# Mutations in a minibinder against a nucleoside 2-deoxyribosyltransferase

An arginine on a loop, met by acidic binder side chains, marked one end of the binding site on this nucleoside 2-deoxyribosyltransferase from Bacillota. The site continued across a largely hydrophobic helical surface to the target's C-terminal tail. All structures and effects on binding described here came from computational prediction, and none from laboratory measurement.

Target sequence: MNKSIFLICPVRNATEVQKQKMEKHISKIESQGHTIYYPARDTDQNDGVGYRICTDNLNAMKAADEIHIFWDPSSTGTLFDLGMAFALKKKLKIVNFEEVEITRSKSFSNMIRHWQNVSVLGDLISAIANSPADDM

Starting binder sequence: SLRKLKKAILEQAKKVQKAFEKILKFADDDDDDDDDDEDEKKKDKEFKKLIKELKELKKELNKMYAKFKKLLKKKEKKKKQ

Computed backbone of the complex, before any changes:
Amino acid sequence: MNKSIFLICPVRNATEVQKQKMEKHISKIESQGHTIYYPARDTDQNDGVGYRICTDNLNAMKAADEIHIFWDPSSTGTLFDLGMAFALKKKLKIVNFEEVEITRSKSFSNMIRHWQNVSVLGDLISAIANSPADDM
Amino acid sequence: SLRKLKKAILEQAKKVQKAFEKILKFADDDDDDDDDDEDEKKKDKEFKKLIKELKELKKELNKMYAKFKKLLKKKEKKKKQ
């Protein structure tokens, strides 16, 4: 079944390496028949205040089946959008998972790793529960 | 059988969840202000051990789930006959 996805990501200060990784992920998702909202592409960035950008991103996020994040804690837009996704109780997947390490002290890295783990295990349990009855 | 595999996957998912909770409890319980070097080395070693355990448990879960998906496709093809 085709899903709609919202991508939380750096936009204004995204590096070329980050853009390439995000575009690779977007291509993969779209090749699978899913749609993915990419704010750099899909939100009109011509907004000197930013309120409309945040509003458009919120509305797109509400419509999404799940949230993917390219984690960059130096991006204030990424942090703002993460808070919205949390409040909306969305499922989370980390695009750059290898760059998000579990730390010995509390951190947003630990928080989004836990959030993804709960999301993945929940989907797996649901898929098993909704599978056809055992033939034994 | 599919039933045995479903049960095994759910049990493995519980192991993954418990392993992750151990790591989070370790991070939460790391509030001892005694910073003696030997104690920090023991904490680092235990933390790395927990991370390795989590990685191995997740790897096995992914293998089981991949097998489940293959068996589900075979069962769906059989029923269409």
């Amino acid at each position: 079944m085709n899903k709609s996805i919202f991508l939380i990501c750096p936009v204004r200060n995204a590096t070329e390496v980050q853009k390439q990784k995000m575009e690779k992920h977007i291509s993969k998702i779209e090749s699978q028949g899913h749609t993915i909202y990419y704010p750099a592409r899909d939100t009109d960035q011509n907004d000197g205040v930013g309120y409309r950008i945040c509003t458009d991103n919120l509305n797109a996020m509400k419509a999404a089946d799940e949230i993917h994040i390219f984690w960059d804690p130096s991006s204030t837009g990424t942090l703002f959008d993460l808070g919205m996704a949390f409040a909306l109780k969305k499922k989370l997947k980390i695009v750059n998972f290898e760059e998000v390490e579990i730390t010995r002290s509390k951190s947003f890295s630990n928080m989004i790793r836990h959030w993804q783990n709960v999301s993945v295990l929940g989907d797996l349990i649901s898929a098993i529960a909704n599978s056809p009855a055992d033939d034994m | 059988s599919l039933r045995k595999l479903k049960k095994a996957i759910l049990e493995q998912a519980k192991k993954v969840q418990k392993a992750f909770e151990k790591i989070l409890k370790f991070a939460d319980d790391d509030d001892d202000d005694d910073d003696d070097d030997e104690d920090e080395k023991k904490k680092d070693k235990e933390f790395k051990k927990l991370i390795k355990e989590l990685k191995e448990l997740k790897k096995e879960l992914n293998k089981m789930y991949a097998k489940f998906k293959k068996l589900l496709k075979k069962k769906e093809k059989k029923k269409k006959q």

The binder comprised two helices joined by an acidic loop. It had 81 residues, so every residue numbered above 100 belongs to the target. Each design added one binder mutation to the incumbent, the best design up to that point.

## Lys4→Leu

Lys4, in the first helix, had no persistent contact with the target. Introducing leucine left the predicted grip unchanged, and the starting design remained the incumbent. Leu4 did not engage the target either, and the loss of a hydrogen bond from Lys75 to the Ala133 backbone carried no evident cost.

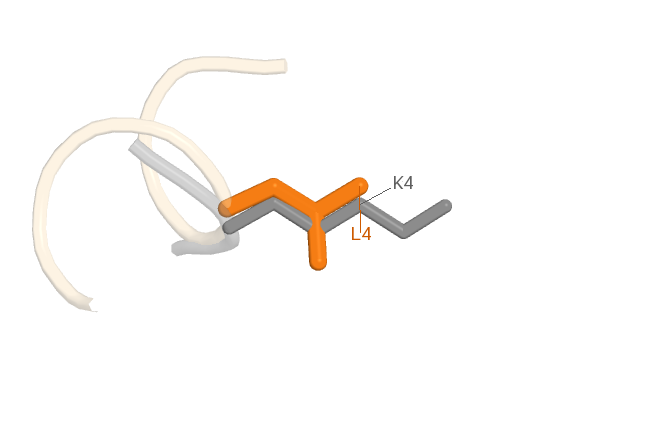
Lys4→Leu, with no target residue near enough to draw; close-ups show the old side chain in gray, the new in orange and target residues in blue. Dashes in these pictures mark polar contacts in a single prediction; only those that persist from model to model count as bonds in the text.

## Lys6→Pro

Lys6 lay against Ile128 and hydrogen-bonded to Ser131. The proline variant was predicted to associate less readily than the incumbent and was dropped. It could not be placed reliably on the target. Proline cannot donate a hydrogen bond and tends to disrupt helices, and either property may have contributed.

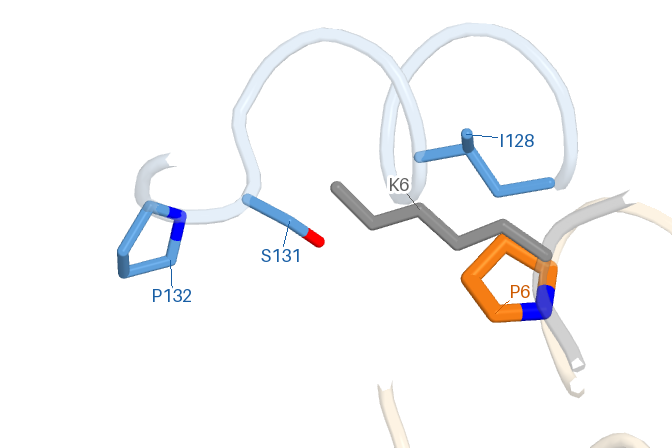
Lys6→Pro beside target Ile128, Ser131 and Pro132.

## Leu10→Met

Leu10 grazed Ile125 and Ile128. With methionine, predicted binding stayed level, and the incumbent stood. Met10 rested on Ile125, while the Lys75 bond to Ala133 was again lost. Either nonpolar side chain appeared to suit this spot.

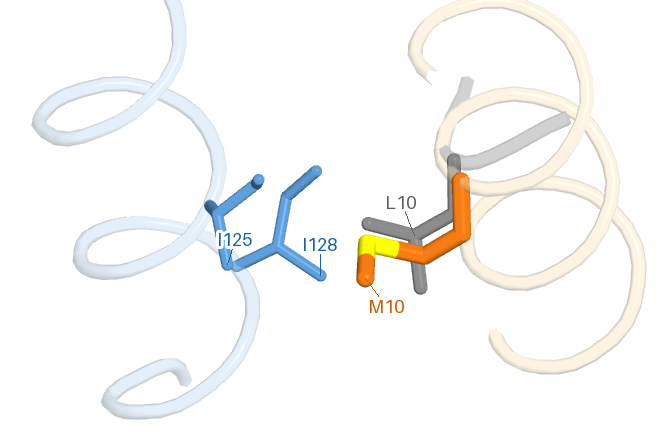
Leu10→Met beside target Ile125 and Ile128.

## Ala13→Tyr

Ala13, in the first helix, made only marginal contact with Leu121. The tyrosine variant was a weaker predicted hit than the incumbent and was discarded. Its position on the target was uncertain, but a long, rigid ring with a polar tip plausibly fitted poorly against this aliphatic surface.

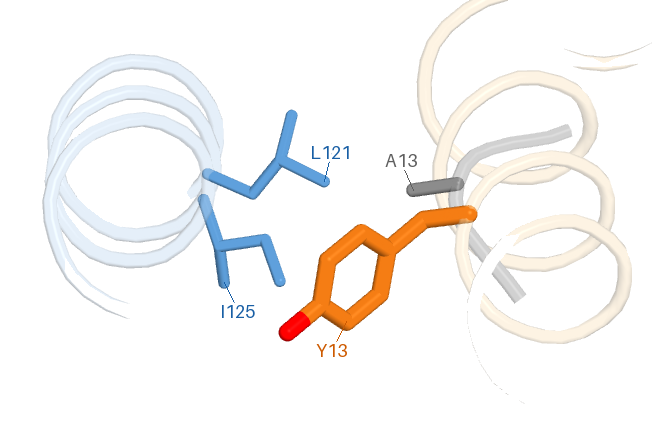
Ala13→Tyr beside target Leu121 and Ile125.

## Phe20→Met

Phe20 contacted Ile102, Arg113 and His114. The methionine variant's predicted grip was tighter than before, and it became the incumbent. Met20 kept His114 and exchanged the other partners for Asn117 and Val118. Elsewhere, Val16 gained Leu121, Leu2 gained packing and a backbone hydrogen bond with Asp134, and Lys58 lost its like-charge approach to Arg113, although Lys6 gave up its bond to Ser131. The flexible side chain may have let the first helix settle more favorably along the target.

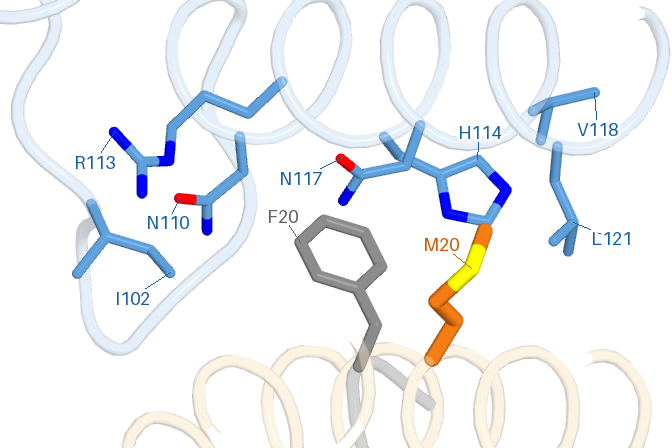
Phe20→Met among target residues including Ile102, Arg113, His114, Asn117 and Val118.

## Tyr65→Phe

Tyr65, in the second helix, covered Leu124 and Ile128. Substituting phenylalanine did not alter the modelled grip and was not carried forward. Phe65 met Leu124 and Ala127, suggesting that the hydroxyl was dispensable. Lys6 switched its hydrogen bonding from the Ile128 backbone to Ser131 and the Pro132 backbone, Met20 reached Leu121, and Leu2 left Asp134.

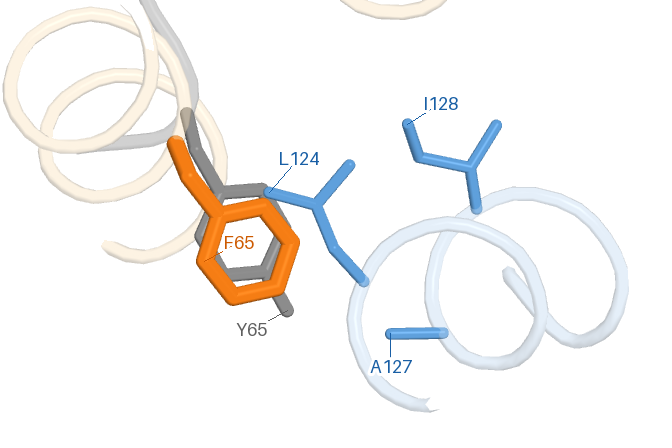
Tyr65→Phe beside target Leu124, Ala127 and Ile128.

## Ala13→Ile

In the incumbent, Ala13 now sat against Ile125. The isoleucine variant was predicted to associate more readily and took over as incumbent. Ile13 bridged Leu121 and Ile125, although Leu2 lost its backbone bond to Asp134. Together with the tyrosine result, this suggested room for a moderate aliphatic side chain but not for a large, polar-tipped ring.

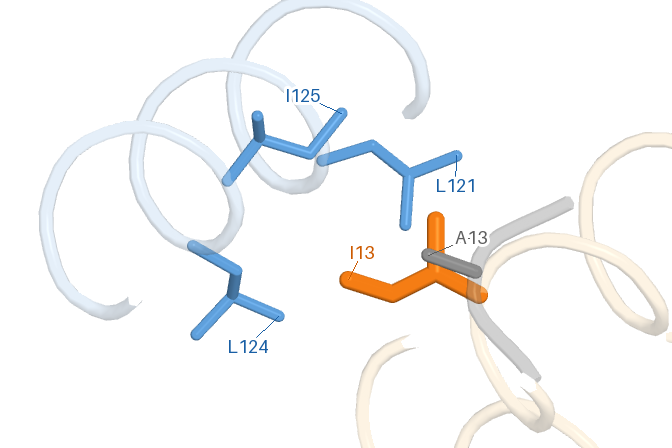
Ala13→Ile beside target Leu121, Leu124 and Ile125.

## Phe26→Glu

Phe26, in the binder's loop, leaned on Arg104. Computed binding stayed level with glutamate, which was not retained. Despite its complementary charge, Glu26 formed no lasting contact, so the ring's packing had probably contributed little.

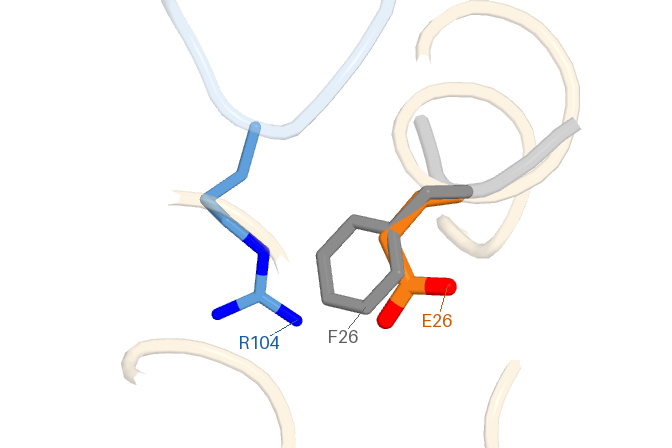
Phe26→Glu beside target Arg104.

## Glu76→Asp

Glu76, late in the second helix, brushed Pro132. The aspartate variant was a comparable predicted hit, and the incumbent stood. The shorter side chain no longer engaged the target, as might be tolerated at the rim of an interface.

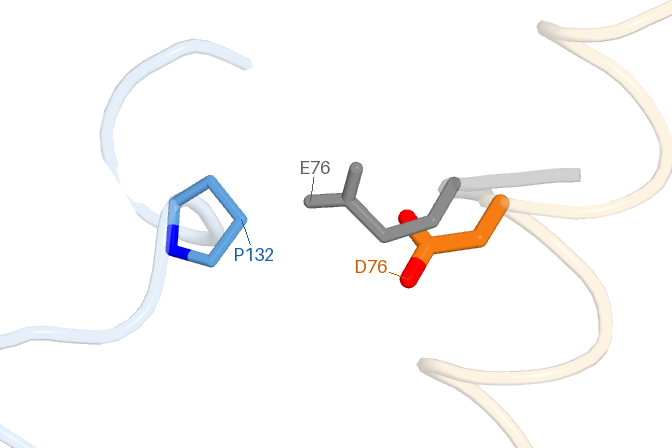
Glu76→Asp near target Pro132.

## Lys43→Asp

Lys43, in the second helix, lay against Arg104 despite their shared positive charge. With aspartate, the predicted grip was no tighter or looser, and lysine was kept. Asp43 formed a salt bridge to Arg104, but Glu40 lost its own. The arginine appeared simply to have exchanged acidic partners.

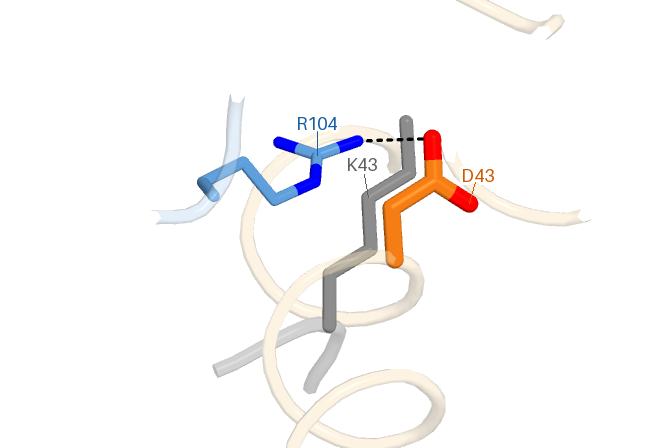
Lys43→Asp beside target Arg104.

## Ala27→Gly

Ala27, in the loop, skimmed Arg104 and Ser105. Placing glycine there left the computed grip as it was, so the incumbent remained. Gly27 made no sustained contact, implying that the methyl group had added little.

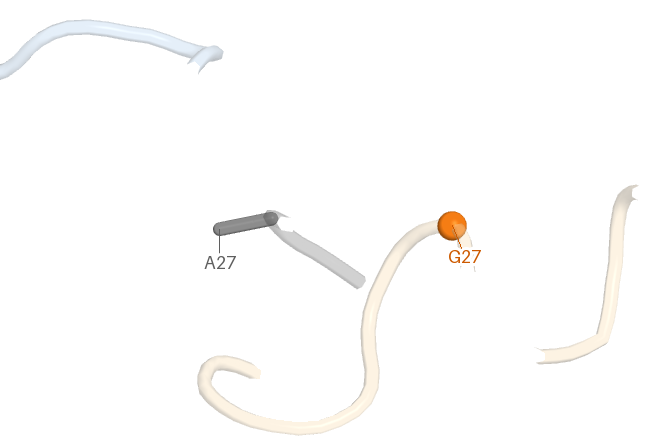
Ala27→Gly, with the old binder laid onto the new pose and no target residue near enough to draw.

## Lys6→Leu

Lys6 lay along Ile128 and hydrogen-bonded to both its backbone and Ser131. The leucine variant was predicted to associate far less readily and was rejected. Leu6 kept the packing with Ile128 but neither hydrogen bond. Leu10 and Tyr65 also lost Ile128, and Phe26 lost Arg104, while Lys75 gained a salt bridge to Asp135. Because leucine suits helices, its shared inability with proline to replace lysine pointed to the amino group, which probably anchored the binder where the target helix ended.

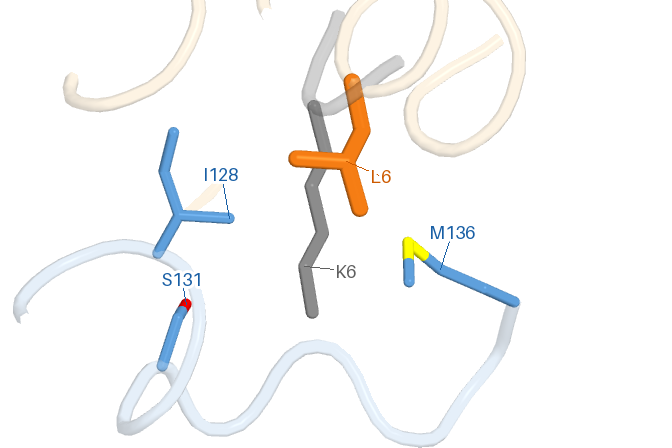
Lys6→Leu beside target Ile128, Ser131 and Met136.

## Glu76→Thr

Glu76 still made only glancing contact with Pro132. Predicted binding held level with threonine, which was not adopted. Thr76 stayed clear of the target, while Asp44 gained packing with Arg104. As with aspartate, the position appeared to matter little.

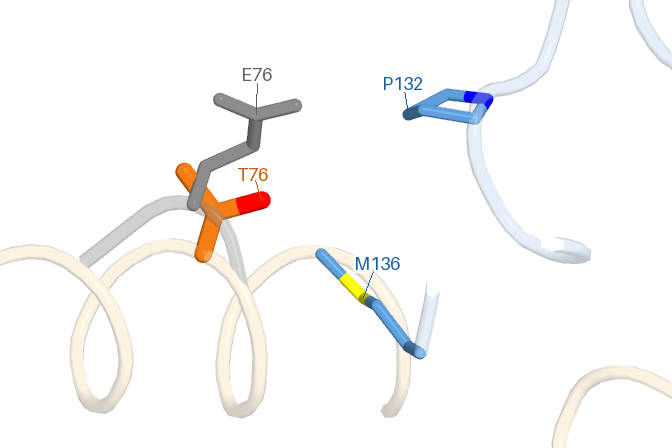
Glu76→Thr near target Pro132 and Met136.

## Lys75→Val

Lys75, late in the second helix, hydrogen-bonded to the Asp134 backbone. The valine variant was a stronger predicted hit and became the incumbent. Val75 rested against Asp135, Leu2 gained Pro132, and Tyr65 lost Ile128. Lys6 moved its backbone-directed hydrogen bond from Ile128 to Pro132. The compact side chain may have let the target's tail fit closer to the ends of both helices, although the contacts did not clearly explain why removing a lysine near acidic residues helped.

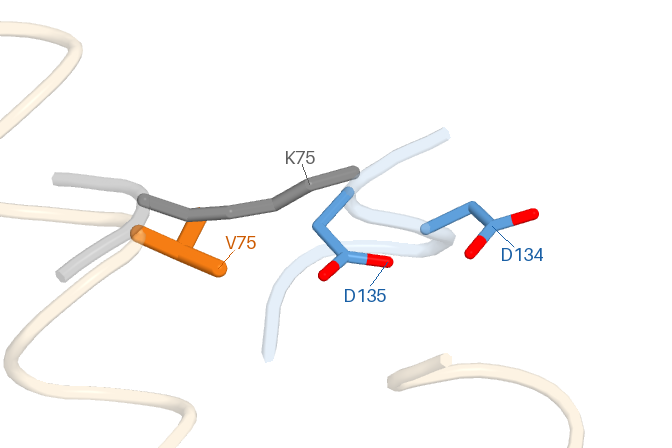
Lys75→Val beside target Asp134 and Asp135.

## Glu40→Asp

Glu40 held Arg104 through a salt bridge and a backbone hydrogen bond. The aspartate variant's modelled grip was no different, and the incumbent stood. Asp40 preserved the salt bridge but not the hydrogen bond, and Phe26 lost Arg104. Either acid seemed adequate.

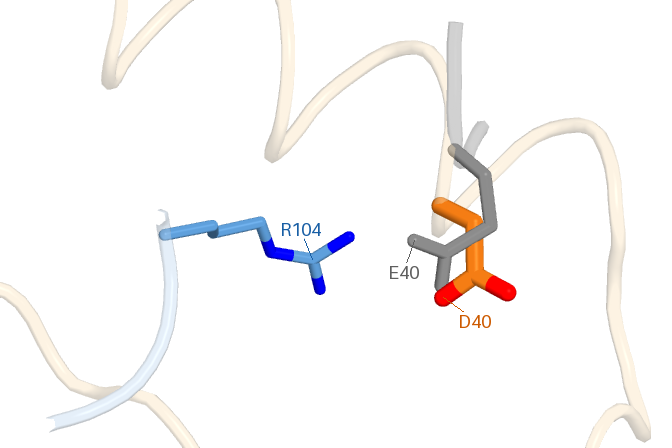
Glu40→Asp beside target Arg104.

## Asp44→Gln

Asp44 also formed a salt bridge with Arg104. Introducing glutamine left the predicted grip unchanged, and aspartate was kept. Gln44 lay against the arginine without charge pairing, a loss that neighboring acids may have cushioned.

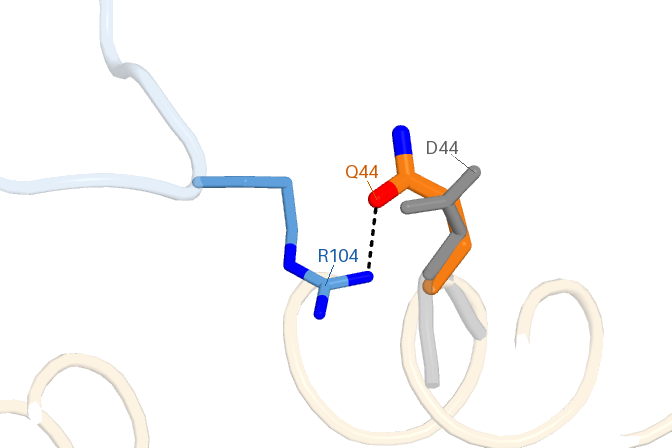
Asp44→Gln beside target Arg104.

## Glu38→Lys

Glu38, early in the second helix, did not engage the target. The lysine variant was predicted to associate as readily as the incumbent and was not retained. Lys38 also remained out of contact, which probably explained why the charge reversal was tolerated.

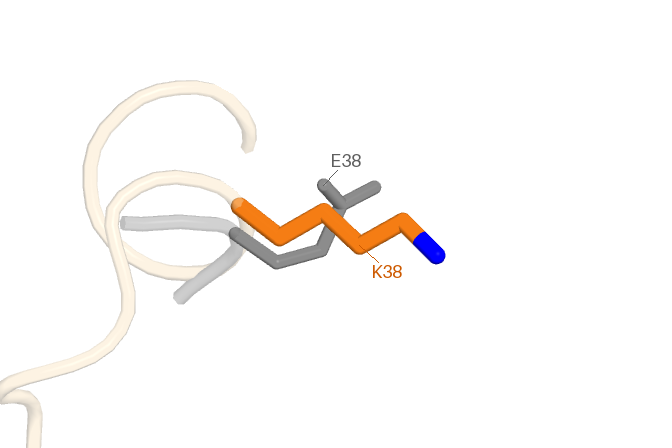
Glu38→Lys, with no target residue near enough to draw.

## Lys78→Arg

Lys78, near the binder's C terminus, had no regular target partner. Computed binding stayed level with arginine, and the incumbent remained. Arg78 only grazed Asp135, apparently too lightly to matter.

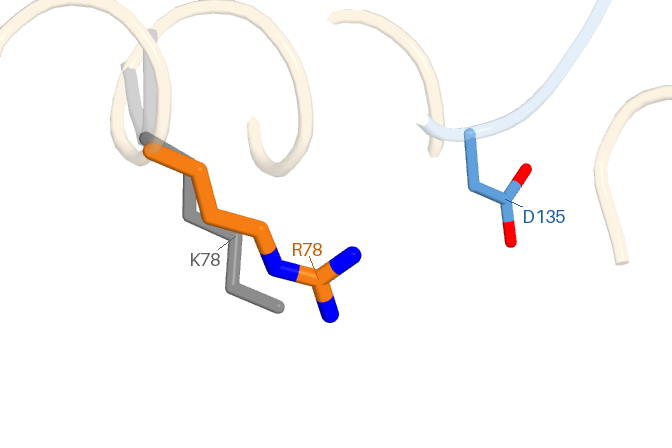
Lys78→Arg near target Asp135.

## Leu24→Phe

Leu24, toward the end of the first helix, rested on His114. The phenylalanine variant was a weaker predicted hit and was discarded. Phe24 lost the histidine, and a new salt bridge from Asp30 to Arg104 did not compensate. The larger, flat ring probably could not occupy the space that leucine had filled.

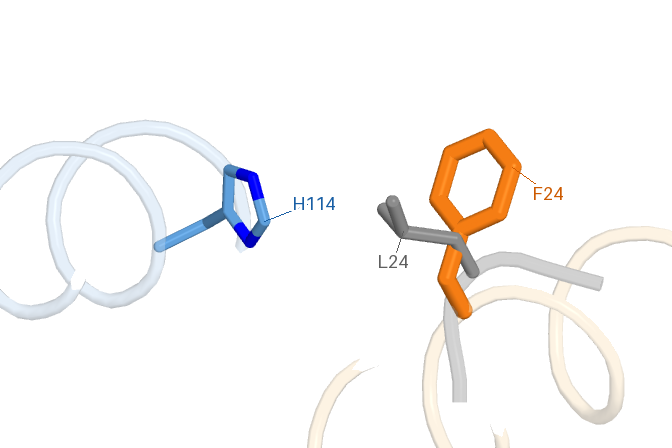
Leu24→Phe near target His114.

## The best design

The best design combined Phe20→Met, Ala13→Ile and Lys75→Val. It was predicted to bind far better than the starting design, and its interface was modelled with confidence.

Final binder sequence: SLRKLKKAILEQIKKVQKAMEKILKFADDDDDDDDDDEDEKKKDKEFKKLIKELKELKKELNKMYAKFKKLLKKVEKKKKQ

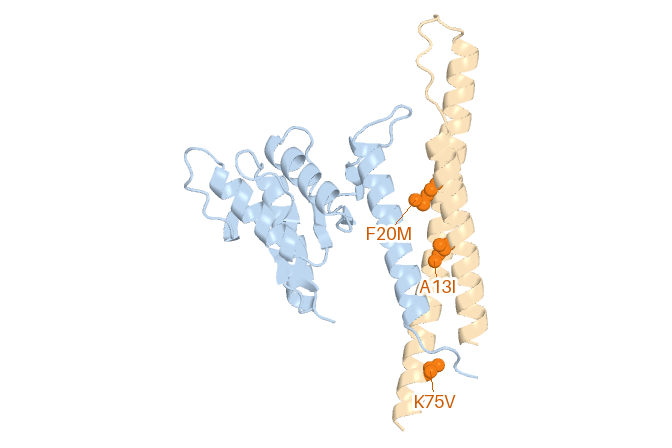
The whole final complex, with the target in pale blue, the binder in pale orange and side chains that differ from the start as orange spheres.

## What the predictions favored

Along the target's helical surface, the predictions favored moderately sized nonpolar side chains on the first helix: Ile13 against Leu121 and Ile125, Met20 against Asn117 and Leu121, and Leu24 against His114. Aromatic residues fared worse at all three positions. On the second helix, either tyrosine or phenylalanine served at position 65 beside Leu124. Phe47, Ile51, Leu61, Phe68 and Leu72 added packing from Ile102 to Pro132, but were never varied.

Near the target's tail, the predictions favored keeping Lys6, which combined packing against Ile128 with hydrogen bonds to Ser131 and the Pro132 backbone. Leucine and proline were both disfavored there, whereas at position 75 a compact valine was preferred to lysine.

Arg104 was met by Asp28, Glu40 and Asp44, but adding, shortening or removing a single acid around it brought no predicted gain, and neither did mutations at the peripheral positions 4, 38, 76 and 78. The predictions chiefly favored a close nonpolar fit along the target helices, with the hydrogen bonding of Lys6 intact.